# Tuning a minibinder against a nucleotidyltransferase

The target is a nucleotidyltransferase from an unclassified Spirochaetota bacterium, or possibly one domain of it. The site is the exposed edge of a beta strand, together with a neighboring helix and loops.

Target sequence: MHRDFVEFVERLTKNKVDFMIIGGMALAFYGFPRYTGDLDLWIIPTLENAKKVFKTIEEFFETSLSADPEDFIKGKNMITLGEEPVQIQIHTFLDGVTEEEIWNTKKKSTFGSIDVFYIGKDTFIKNKKAVGRDQDLVDIKKIQE

The starting minibinder, 73 residues long: MARIKRIRIFGFLIWPDDDGDLDARVVDDDDDDDNLVVISVEATENDNDRLVVVLRVRNRKDGRNRIFIRPLR

Predicted complex (target, then binder):
């Protein structure tokens, strides 16, 4: 687990961001690890939450950003931080599932020593079915076994 | 901004133009460049005198925005 991932998750938690882990790290949480170069996160796309996310990013990089949190949450958007092999991707939506469904089915667990939420299993499967890439279909078969 | 020459970030090429402002474009020369709009590219110094590049891109076809943030050495 890369130190930068742990640090960013700690800062999000300190700043009371509503978020959860998705993607390859969530697949590993459900017992099917495969290599991923990213930490993928989903956030509740409210202005209040987005402001906290940008505050966290500014603290993490120790700089001020001329970003408009409202523009980030108006649409289906993503922020990519850093570069390979340490990339953090922050999503405001997931195909095939609603915000309510995502948040209400979350699973509490840990990332390192930090209490976090992960995408719920059924919600994860729905999202992967809607995206439908070859790897997503492979992942679905593994999770459903 | 004077310390940036020419860099590649996230599939984009970024360079200072003749006026010293940053400019950016997609590295891939495919026809889909017509749908990508670079909203802004800027560099700021962080508290440790390192440059942080912020690139904002919009795809006009699907309306999605991407924000790329990367510190330089």
């Amino acid at each position: 687990m890369h130190r930068d991932f742990v640090e960013f998750v700690e800062r999000l938690t300190k700043n009371k961001v509503d978020f959860m882990i998705i993607g390859g790290m969530a697949l590993a949480f459900y017992g099917f690890p495969r290599y991923t170069g990213d930490l993928d996160l989903w956030i509740i796309p409210t202005l209040e939450n987005a402001k906290k996310v940008f505050k966290t990013i500014e603290e993490f990089f120790e700089t001020s950003l001329s970003a408009d949190p409202e523009d980030f949450i108006k649409g289906k958007n993503m922020i990519t931080l850093g570069e390979e092999p340490v990339q953090i991707q922050i999503h405001t939506f997931l195909d095939g599932v609603t915000e309510e469904e995502i948040w209400n089915t979350k699973k509490k667990s840990t990332f390192g020593s930090i209490d976090v939420f992960y995408i719920g299993k059924d919600t994860f499967i729905k999202n992967k079915k809607a995206v439908g890439r070859d790897q997503d279909l492979v992942d679905i078969k593994k999770i459903q076994e | 901004m004077a310390r940036i020459k020419r860099i590649r970030i996230f599939g984009f090429l970024i360079w200072p133009d003749d006026d010293g402002d940053l400019d950016a474009r997609v590295v891939d020369d495919d026809d889909d460049d017509d749908n990508l709009v670079v909203i802004s590219v800027e560099a700021t110094e962080n508290d440790n005198d390192r440059l942080v590049v912020v690139l904002r891109v919009r795809n006009r076809k699907d309306g999605r925005n991407r924000i790329f943030i990367r510190p330089l050495r």

Every verdict on binding comes from a prediction, and the structures too are computed rather than measured.

At the outset, binder N65, I67 and I69, on strand 6, pair backbone to backbone with target M78, T80 and G82. Binder strand 4 and the following loop lie against the target's F61 to S66 stretch. Each step mutates the best design so far, and only improvements are carried forward.

## 1. N65Y+I67V

Does N65Y+I67V affect binding? It seems to: predicted binding weakens. Besides pairing with the target's strand, binder N65 hydrogen-bonds to target N77, and binder I67 rests against target I79. A bulky tyrosine and a shorter valine could disturb both contacts, but the variant cannot be placed reliably, so the cause is uncertain.

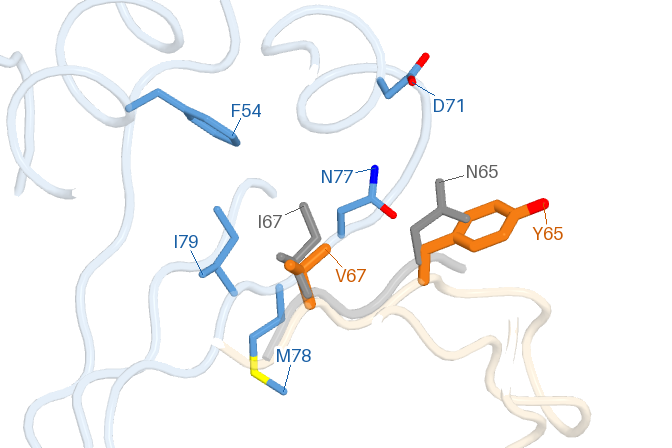
I67V and N65Y, with old side chains gray, new ones orange, and target residues including N77, M78 and I79 blue. These views use one predicted model apiece and draw its polar contacts as dashes; some don't hold up in repeat predictions, and the text doesn't count them.

## 2. V54L

What does V54L do to the interaction? Nothing notable; it is predicted to hold. On binder strand 5, valine only grazes target L65, while the longer leucine sits firmly against it. The extra hydrophobic contact brings no clear gain, so the starting design stays.

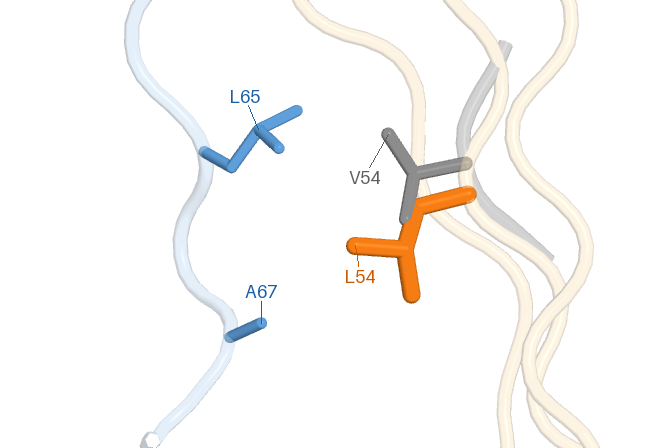
V54L beside target L65 and A67.

## 3. R66F

Does R66F strengthen or weaken the complex? It is predicted to do neither. At this strand 6 position, arginine and phenylalanine both lie against target M78. In this design, the ring apparently substitutes for arginine's hydrocarbon stem without improving on it.

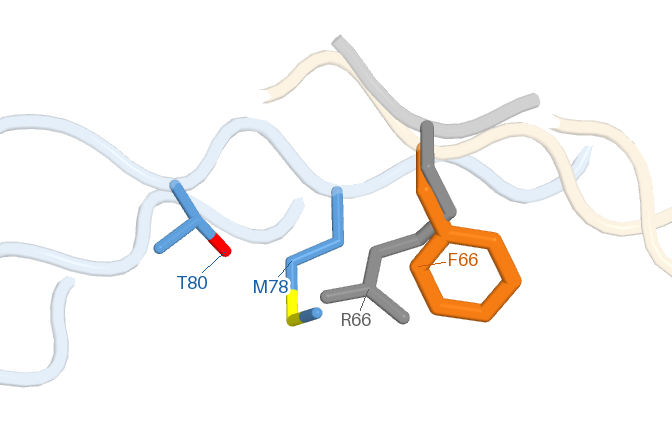
R66F with target M78 and T80.

## 4. E45Q+N46S+R66K

What happens to binding with E45Q+N46S+R66K? It is predicted to fall sharply, leaving no dependable bound arrangement. Beforehand, binder N46 on strand 4 hydrogen-bonds to the backbone of target F61 and nestles against target E62 and T63. Binder E45 brushes target T63, and binder R66 meets target M78. Serine may be too short to replace asparagine, though no mutation is isolated here.

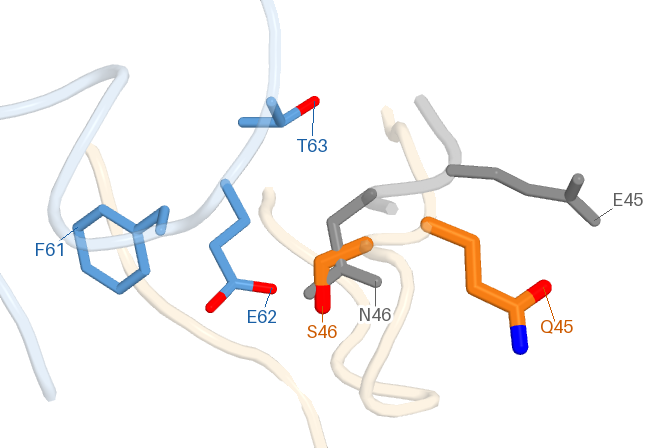
N46S and E45Q near target F61, E62 and T63.

## 5. I9M+R64I

Does I9M+R64I change how the binder binds? It seems to: predicted binding improves greatly, making this the best design so far. On binder strand 6, R64 leans on target K76, whereas I64 also reaches target F93. On binder strand 1, M9 just touches target E83, where I9 has no lasting contact.

Isoleucine plausibly suits an aromatic ring and a lysine's stem, and it removes a positive charge beside that lysine. Still, the gain belongs to the pair.

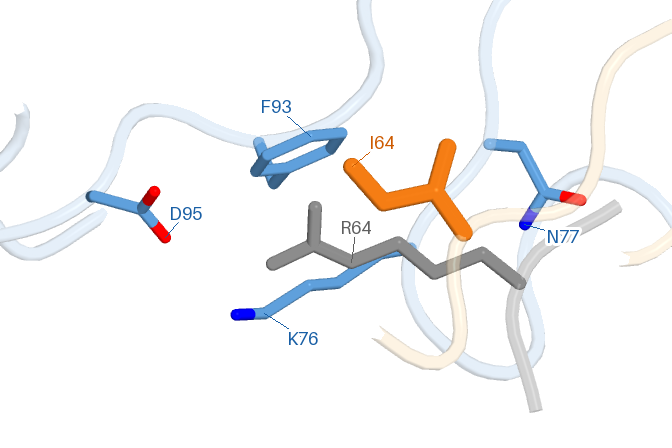
R64I among target K76, N77, F93 and D95.

## 6. F10Q

What does F10Q do to the interaction? It tightens the modelled interaction and is kept. By now F10, in a binder loop, only skims target G82. Q10 hydrogen-bonds to the backbone of target G82 and to target Q87, while its own backbone bonds to target E83. This polar corner appears to reward an amide that can make bonds a phenyl ring cannot.

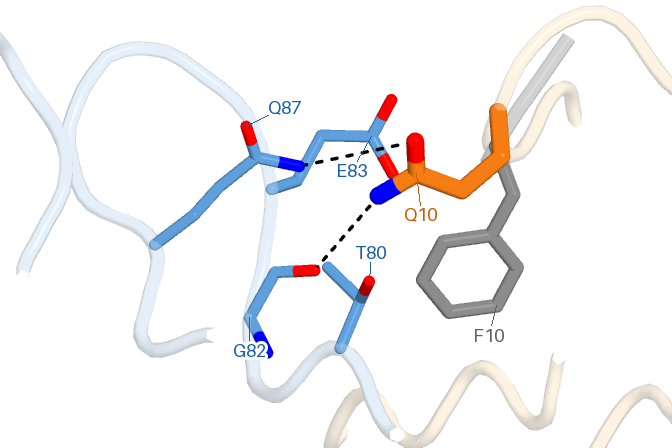
F10Q facing target T80, G82, E83 and Q87.

## 7. V54Y+R70I+P71E

Does V54Y+R70I+P71E strengthen or weaken the complex? Neither, by the prediction, so it is set aside. Binder Y54 trades a faint touch on target L65 for contact with target A67. On strand 6, binder I70 keeps target E83 and adds G82, while binder E71 meets target F61 as proline does. Binder R56 gains a salt bridge to target D71, but binder Q10 loses its backbone bond to target E83. The gains and losses may cancel.

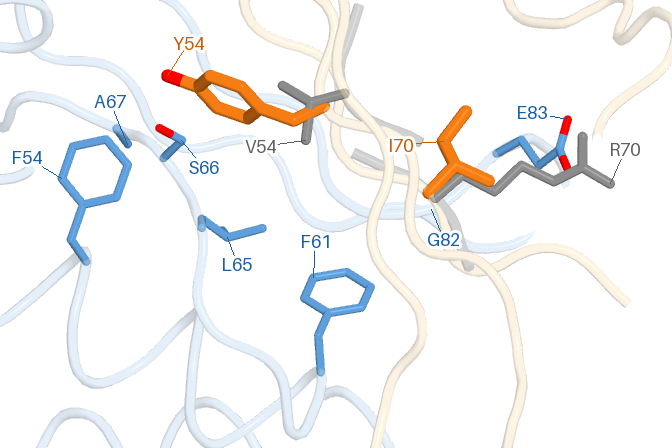
R70I and V54Y with target residues including L65, A67, G82 and E83.

## 8. E45D+N59D+G63D

What happens to binding with E45D+N59D+G63D? It is expected to rise, and all three mutations join the best design so far. The contacts hardly explain why. Binder position 45 keeps its backbone bond to target T63, position 59 still has no stable partner, and position 63 still grazes target K76. Added negative charge near that lysine might help.

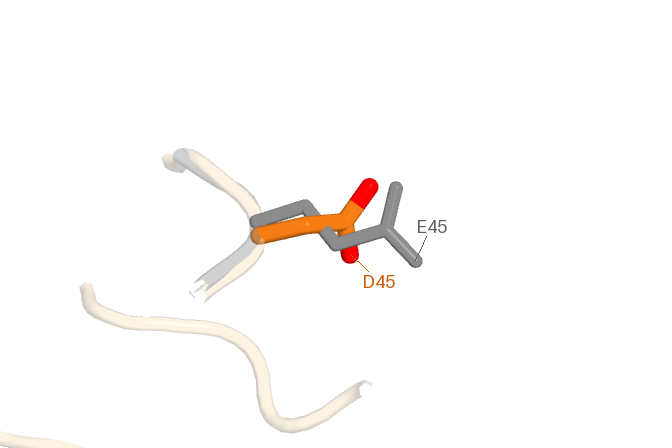
E45D, with no target residue close enough to be drawn.

## 9. N48K+R58Y+R66F

Does N48K+R58Y+R66F affect binding? Apparently so: computed binding weakens. The binder's loop residue N48 hydrogen-bonds to target E62, which lysine scarcely reaches despite its opposite charge. Binder position 58 stays off the interface, and binder F66 firms up what is now a faint contact with target M78. The lost hydrogen bond may matter, but the effects cannot be separated.

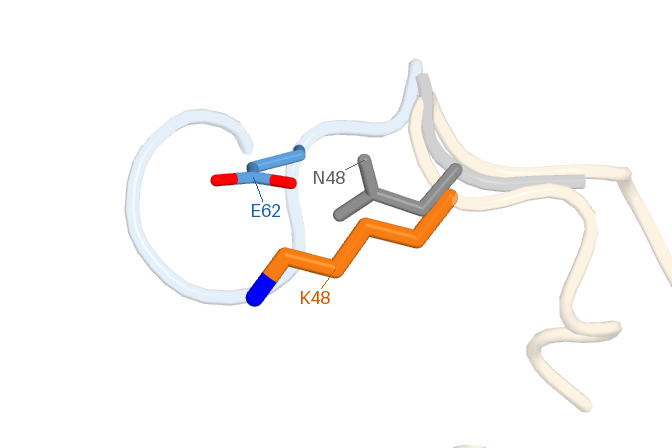
N48K next to target E62.

## 10. E42S+R66F

What does E42S+R66F do to the interaction? It loosens it, in the prediction. Binder E42 on strand 4 hydrogen-bonds to target S66, and the shorter serine loses that contact. Binder F66 again settles against target M78, while binder I69 slips off target I79. Either mutation could be responsible.

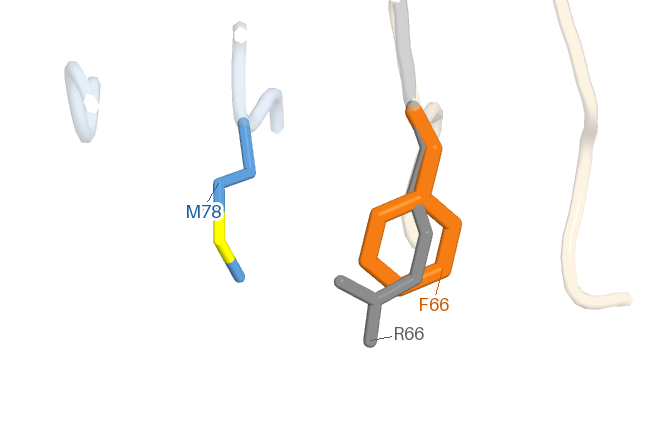
R66F alongside target M78.

## 11. Q10E+V54P+D62E

Does Q10E+V54P+D62E strengthen or weaken the complex? It weakens the predicted complex severely, and no trustworthy placement emerges. Glutamate lacks the donor that binder Q10 presumably offers to the backbone of target G82. Binder V54 only brushes target L65, but proline could disrupt its strand. Binder D62, in a loop, has no regular contact to lose, making it a less obvious suspect.

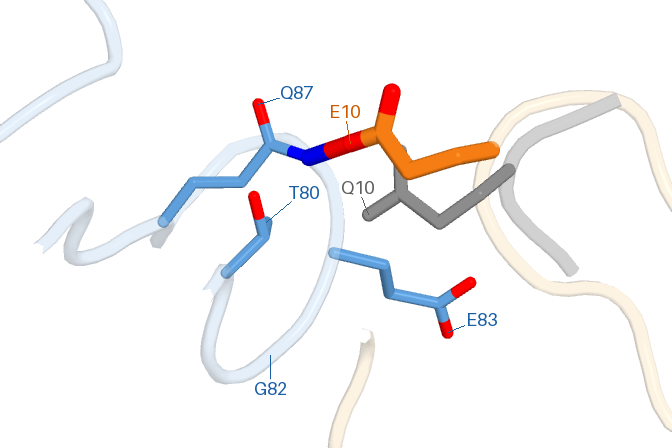
Q10E with target T80, G82, E83 and Q87.

## 12. R8F+E42R+I64K

What happens to binding with R8F+E42R+I64K? It is predicted to drop steeply. Binder K64 gains a salt bridge to target D95 but gives up target F93. Binder R42 touches target S66 without the former hydrogen bond, and binder F8 loses arginine's light touch on target E83. Binder Q10 also lets go of target G82 and E83. The new salt bridge seems poor compensation for these combined losses.

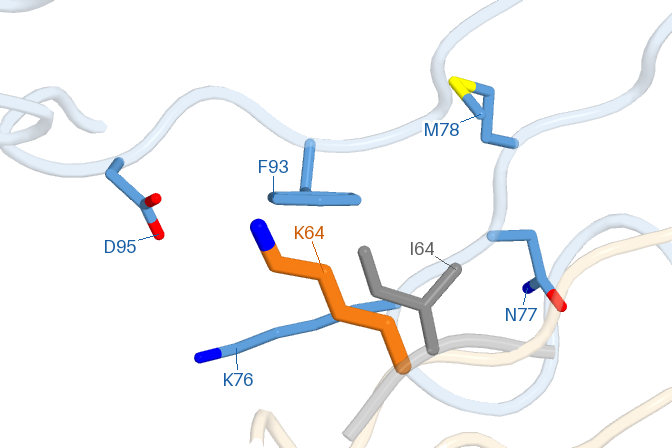
I64K amid target residues including K76, F93 and D95.

## 13. D63F+F68M

Does D63F+F68M alter binding? It seems to: predicted binding is far weaker. Both sit on binder strand 6, where D63 lies near target K76 and F68 covers target T80. Losing the charge or the flat ring might be costly, but the variant's position is too uncertain to tell.

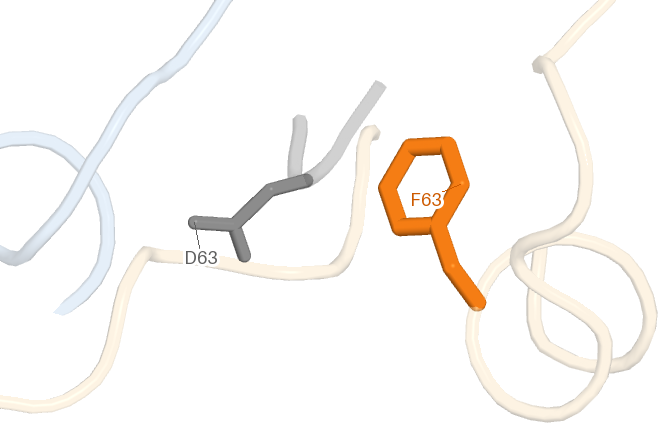
D63F laid onto the earlier design's pose, with no target residue close enough to be drawn.

## 14. D47A+I69L

What does D47A+I69L do to the interaction? It loosens the computed interaction. Alanine keeps the binder loop's backbone bond to target E62, shedding both a like-charge pairing and some packing. Binder L69 retains its backbone bonds and target F61, but swaps target I79 and L81 for L65. Isoleucine's shape may fit this hydrophobic patch better, though D47A could also contribute.

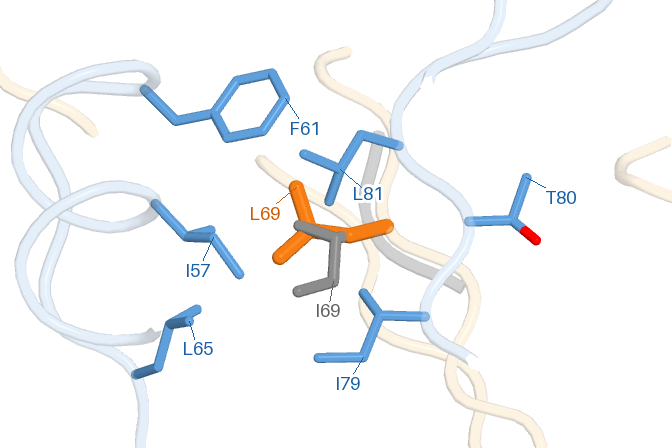
I69L with target residues including F61, L65, I79 and L81.

## 15. D45E+I67V+F68K

Does D45E+I67V+F68K strengthen or weaken the complex? It is predicted to weaken it. Binder E45 and V67 preserve their backbone bonds, and the valine touches target F72 as well as I79. Binder K68, however, hardly meets target T80, and binder Q10 loses its bonds to target G82 and E83. Removing the ring is a plausible but unproven cause.

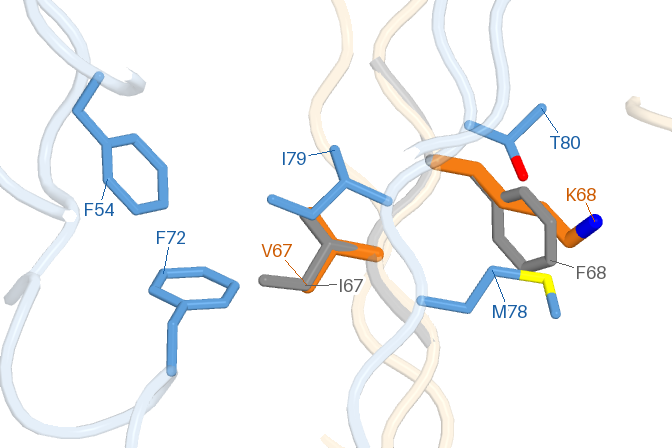
I67V and F68K near target residues including F72, I79 and T80.

## 16. D63L+F68Y

What happens to binding with D63L+F68Y? It is expected to plunge, with no reliable structure to inspect. Leucine removes the charge near target K76, and tyrosine adds a hydroxyl to the ring covering target T80. As in step 13, these two binder positions change together, so either could be the sensitive one.

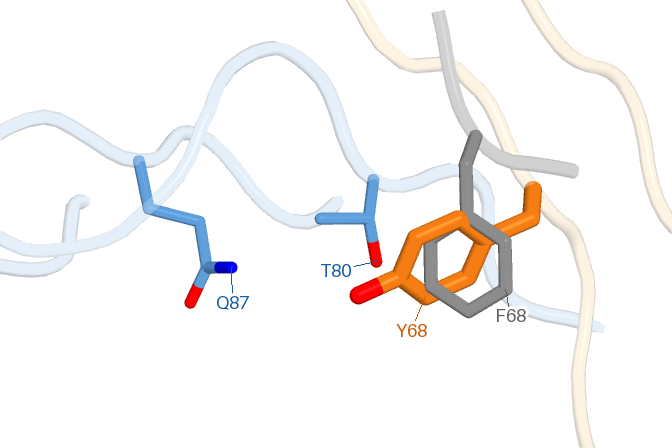
F68Y beside target T80 and Q87.

## 17. R66F

Does R66F alone affect binding in the best design so far? It seems to: predicted binding weakens drastically, and the binder has no convincing placement. Binder R66 only grazes target M78, so its contacts do not explain this. The same mutation is neutral in step 3, suggesting that its effect depends on the surrounding sequence. It may also have contributed in steps 9 and 10.

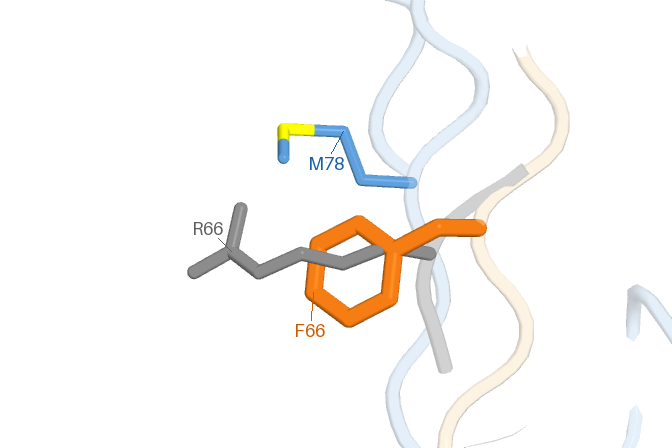
R66F shown with target M78.

## 18. V54T+D62E+D63N

What does V54T+D62E+D63N do to the interaction? Nothing notable; the modelled interaction holds, and the mutations are not kept. Binder T54 and N63 retain light contacts with target L65 and K76, respectively. Binder E62 forms a new salt bridge to target R133. A charge at binder position 63 is apparently dispensable here, unless that bridge offsets its loss.

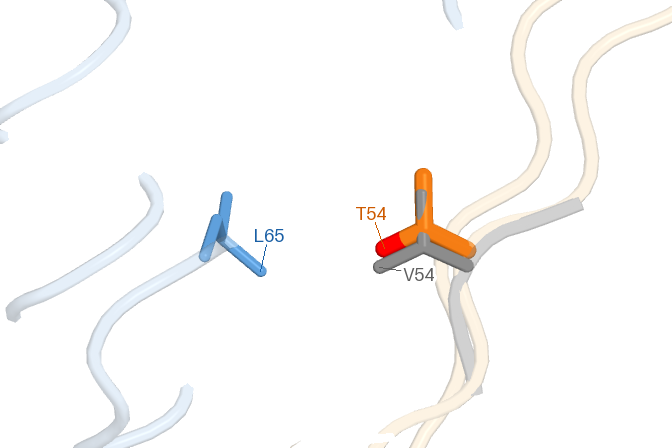
V54T next to target L65.

## 19. I67Q+F68I+I69V

Does I67Q+F68I+I69V strengthen or weaken the complex? It greatly weakens the predicted complex, leaving the new contacts unknown. The original three side chains on strand 6 cover target F61, I79, T80 and L81. Making one polar and shrinking the others probably erodes this largely hydrophobic contact, though their shares cannot be assigned.

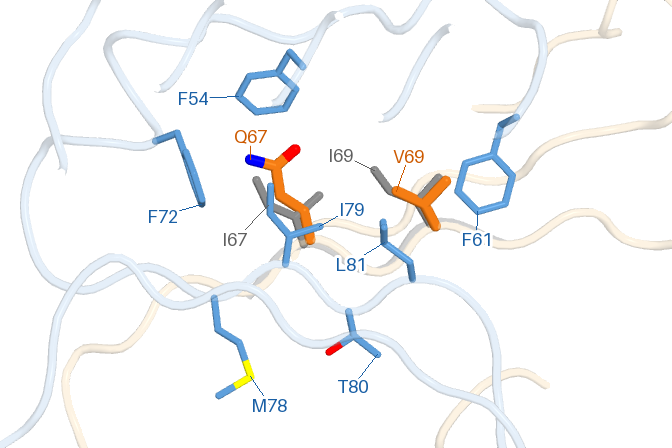
I69V and I67Q with target residues including F61, I79, T80 and L81.

## What this target wants

The best design overall comes from step 8. It carries I9M+F10Q+E45D+N59D+G63D+R64I, has a confidently modelled interface, and is predicted to bind far better than the start.

Final sequence: MARIKRIRMQGFLIWPDDDGDLDARVVDDDDDDDNLVVISVEATDNDNDRLVVVLRVRDRKDDINRIFIRPLR

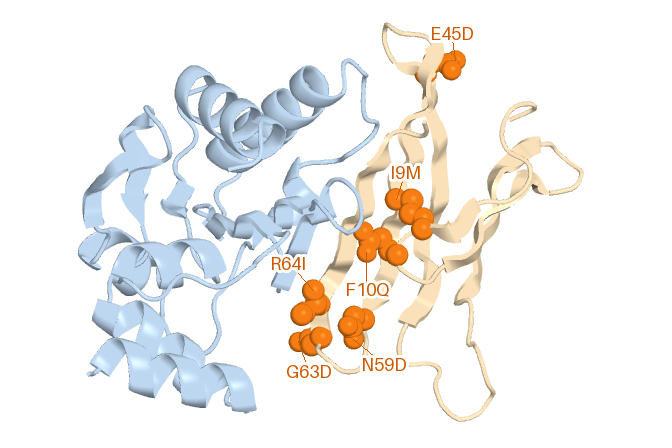
The whole final complex, with the target pale blue, the binder pale orange, and side chains that differ from the start as orange spheres.

The predictions favor a binder strand that pairs with the target's edge from K76 to G82 and lines it with well-fitted side chains. Binder I64 meets target K76 and F93, binder N65 bonds to target N77, and binder I67, F68 and I69 cover the patch around target I79.

On the flanks, they favor hydrogen bonding. The clearest case is glutamine at binder position 10, facing target G82, E83 and Q87. Binder E42, N46 and N48 bond to target S66, F61 and E62, respectively, although their importance is inferred only from combined mutations.

Binder position 54 accepts several side chains without benefit, and extra salt bridges do not guarantee a gain. The predictions argue against proline in strand 5, charges at binder positions 10, 64 and 68, and large hydrophobic residues at 63, all judged in combination. They also disfavor R66F in the final sequence, and reshaping the binder's hydrophobic run from I67 to I69.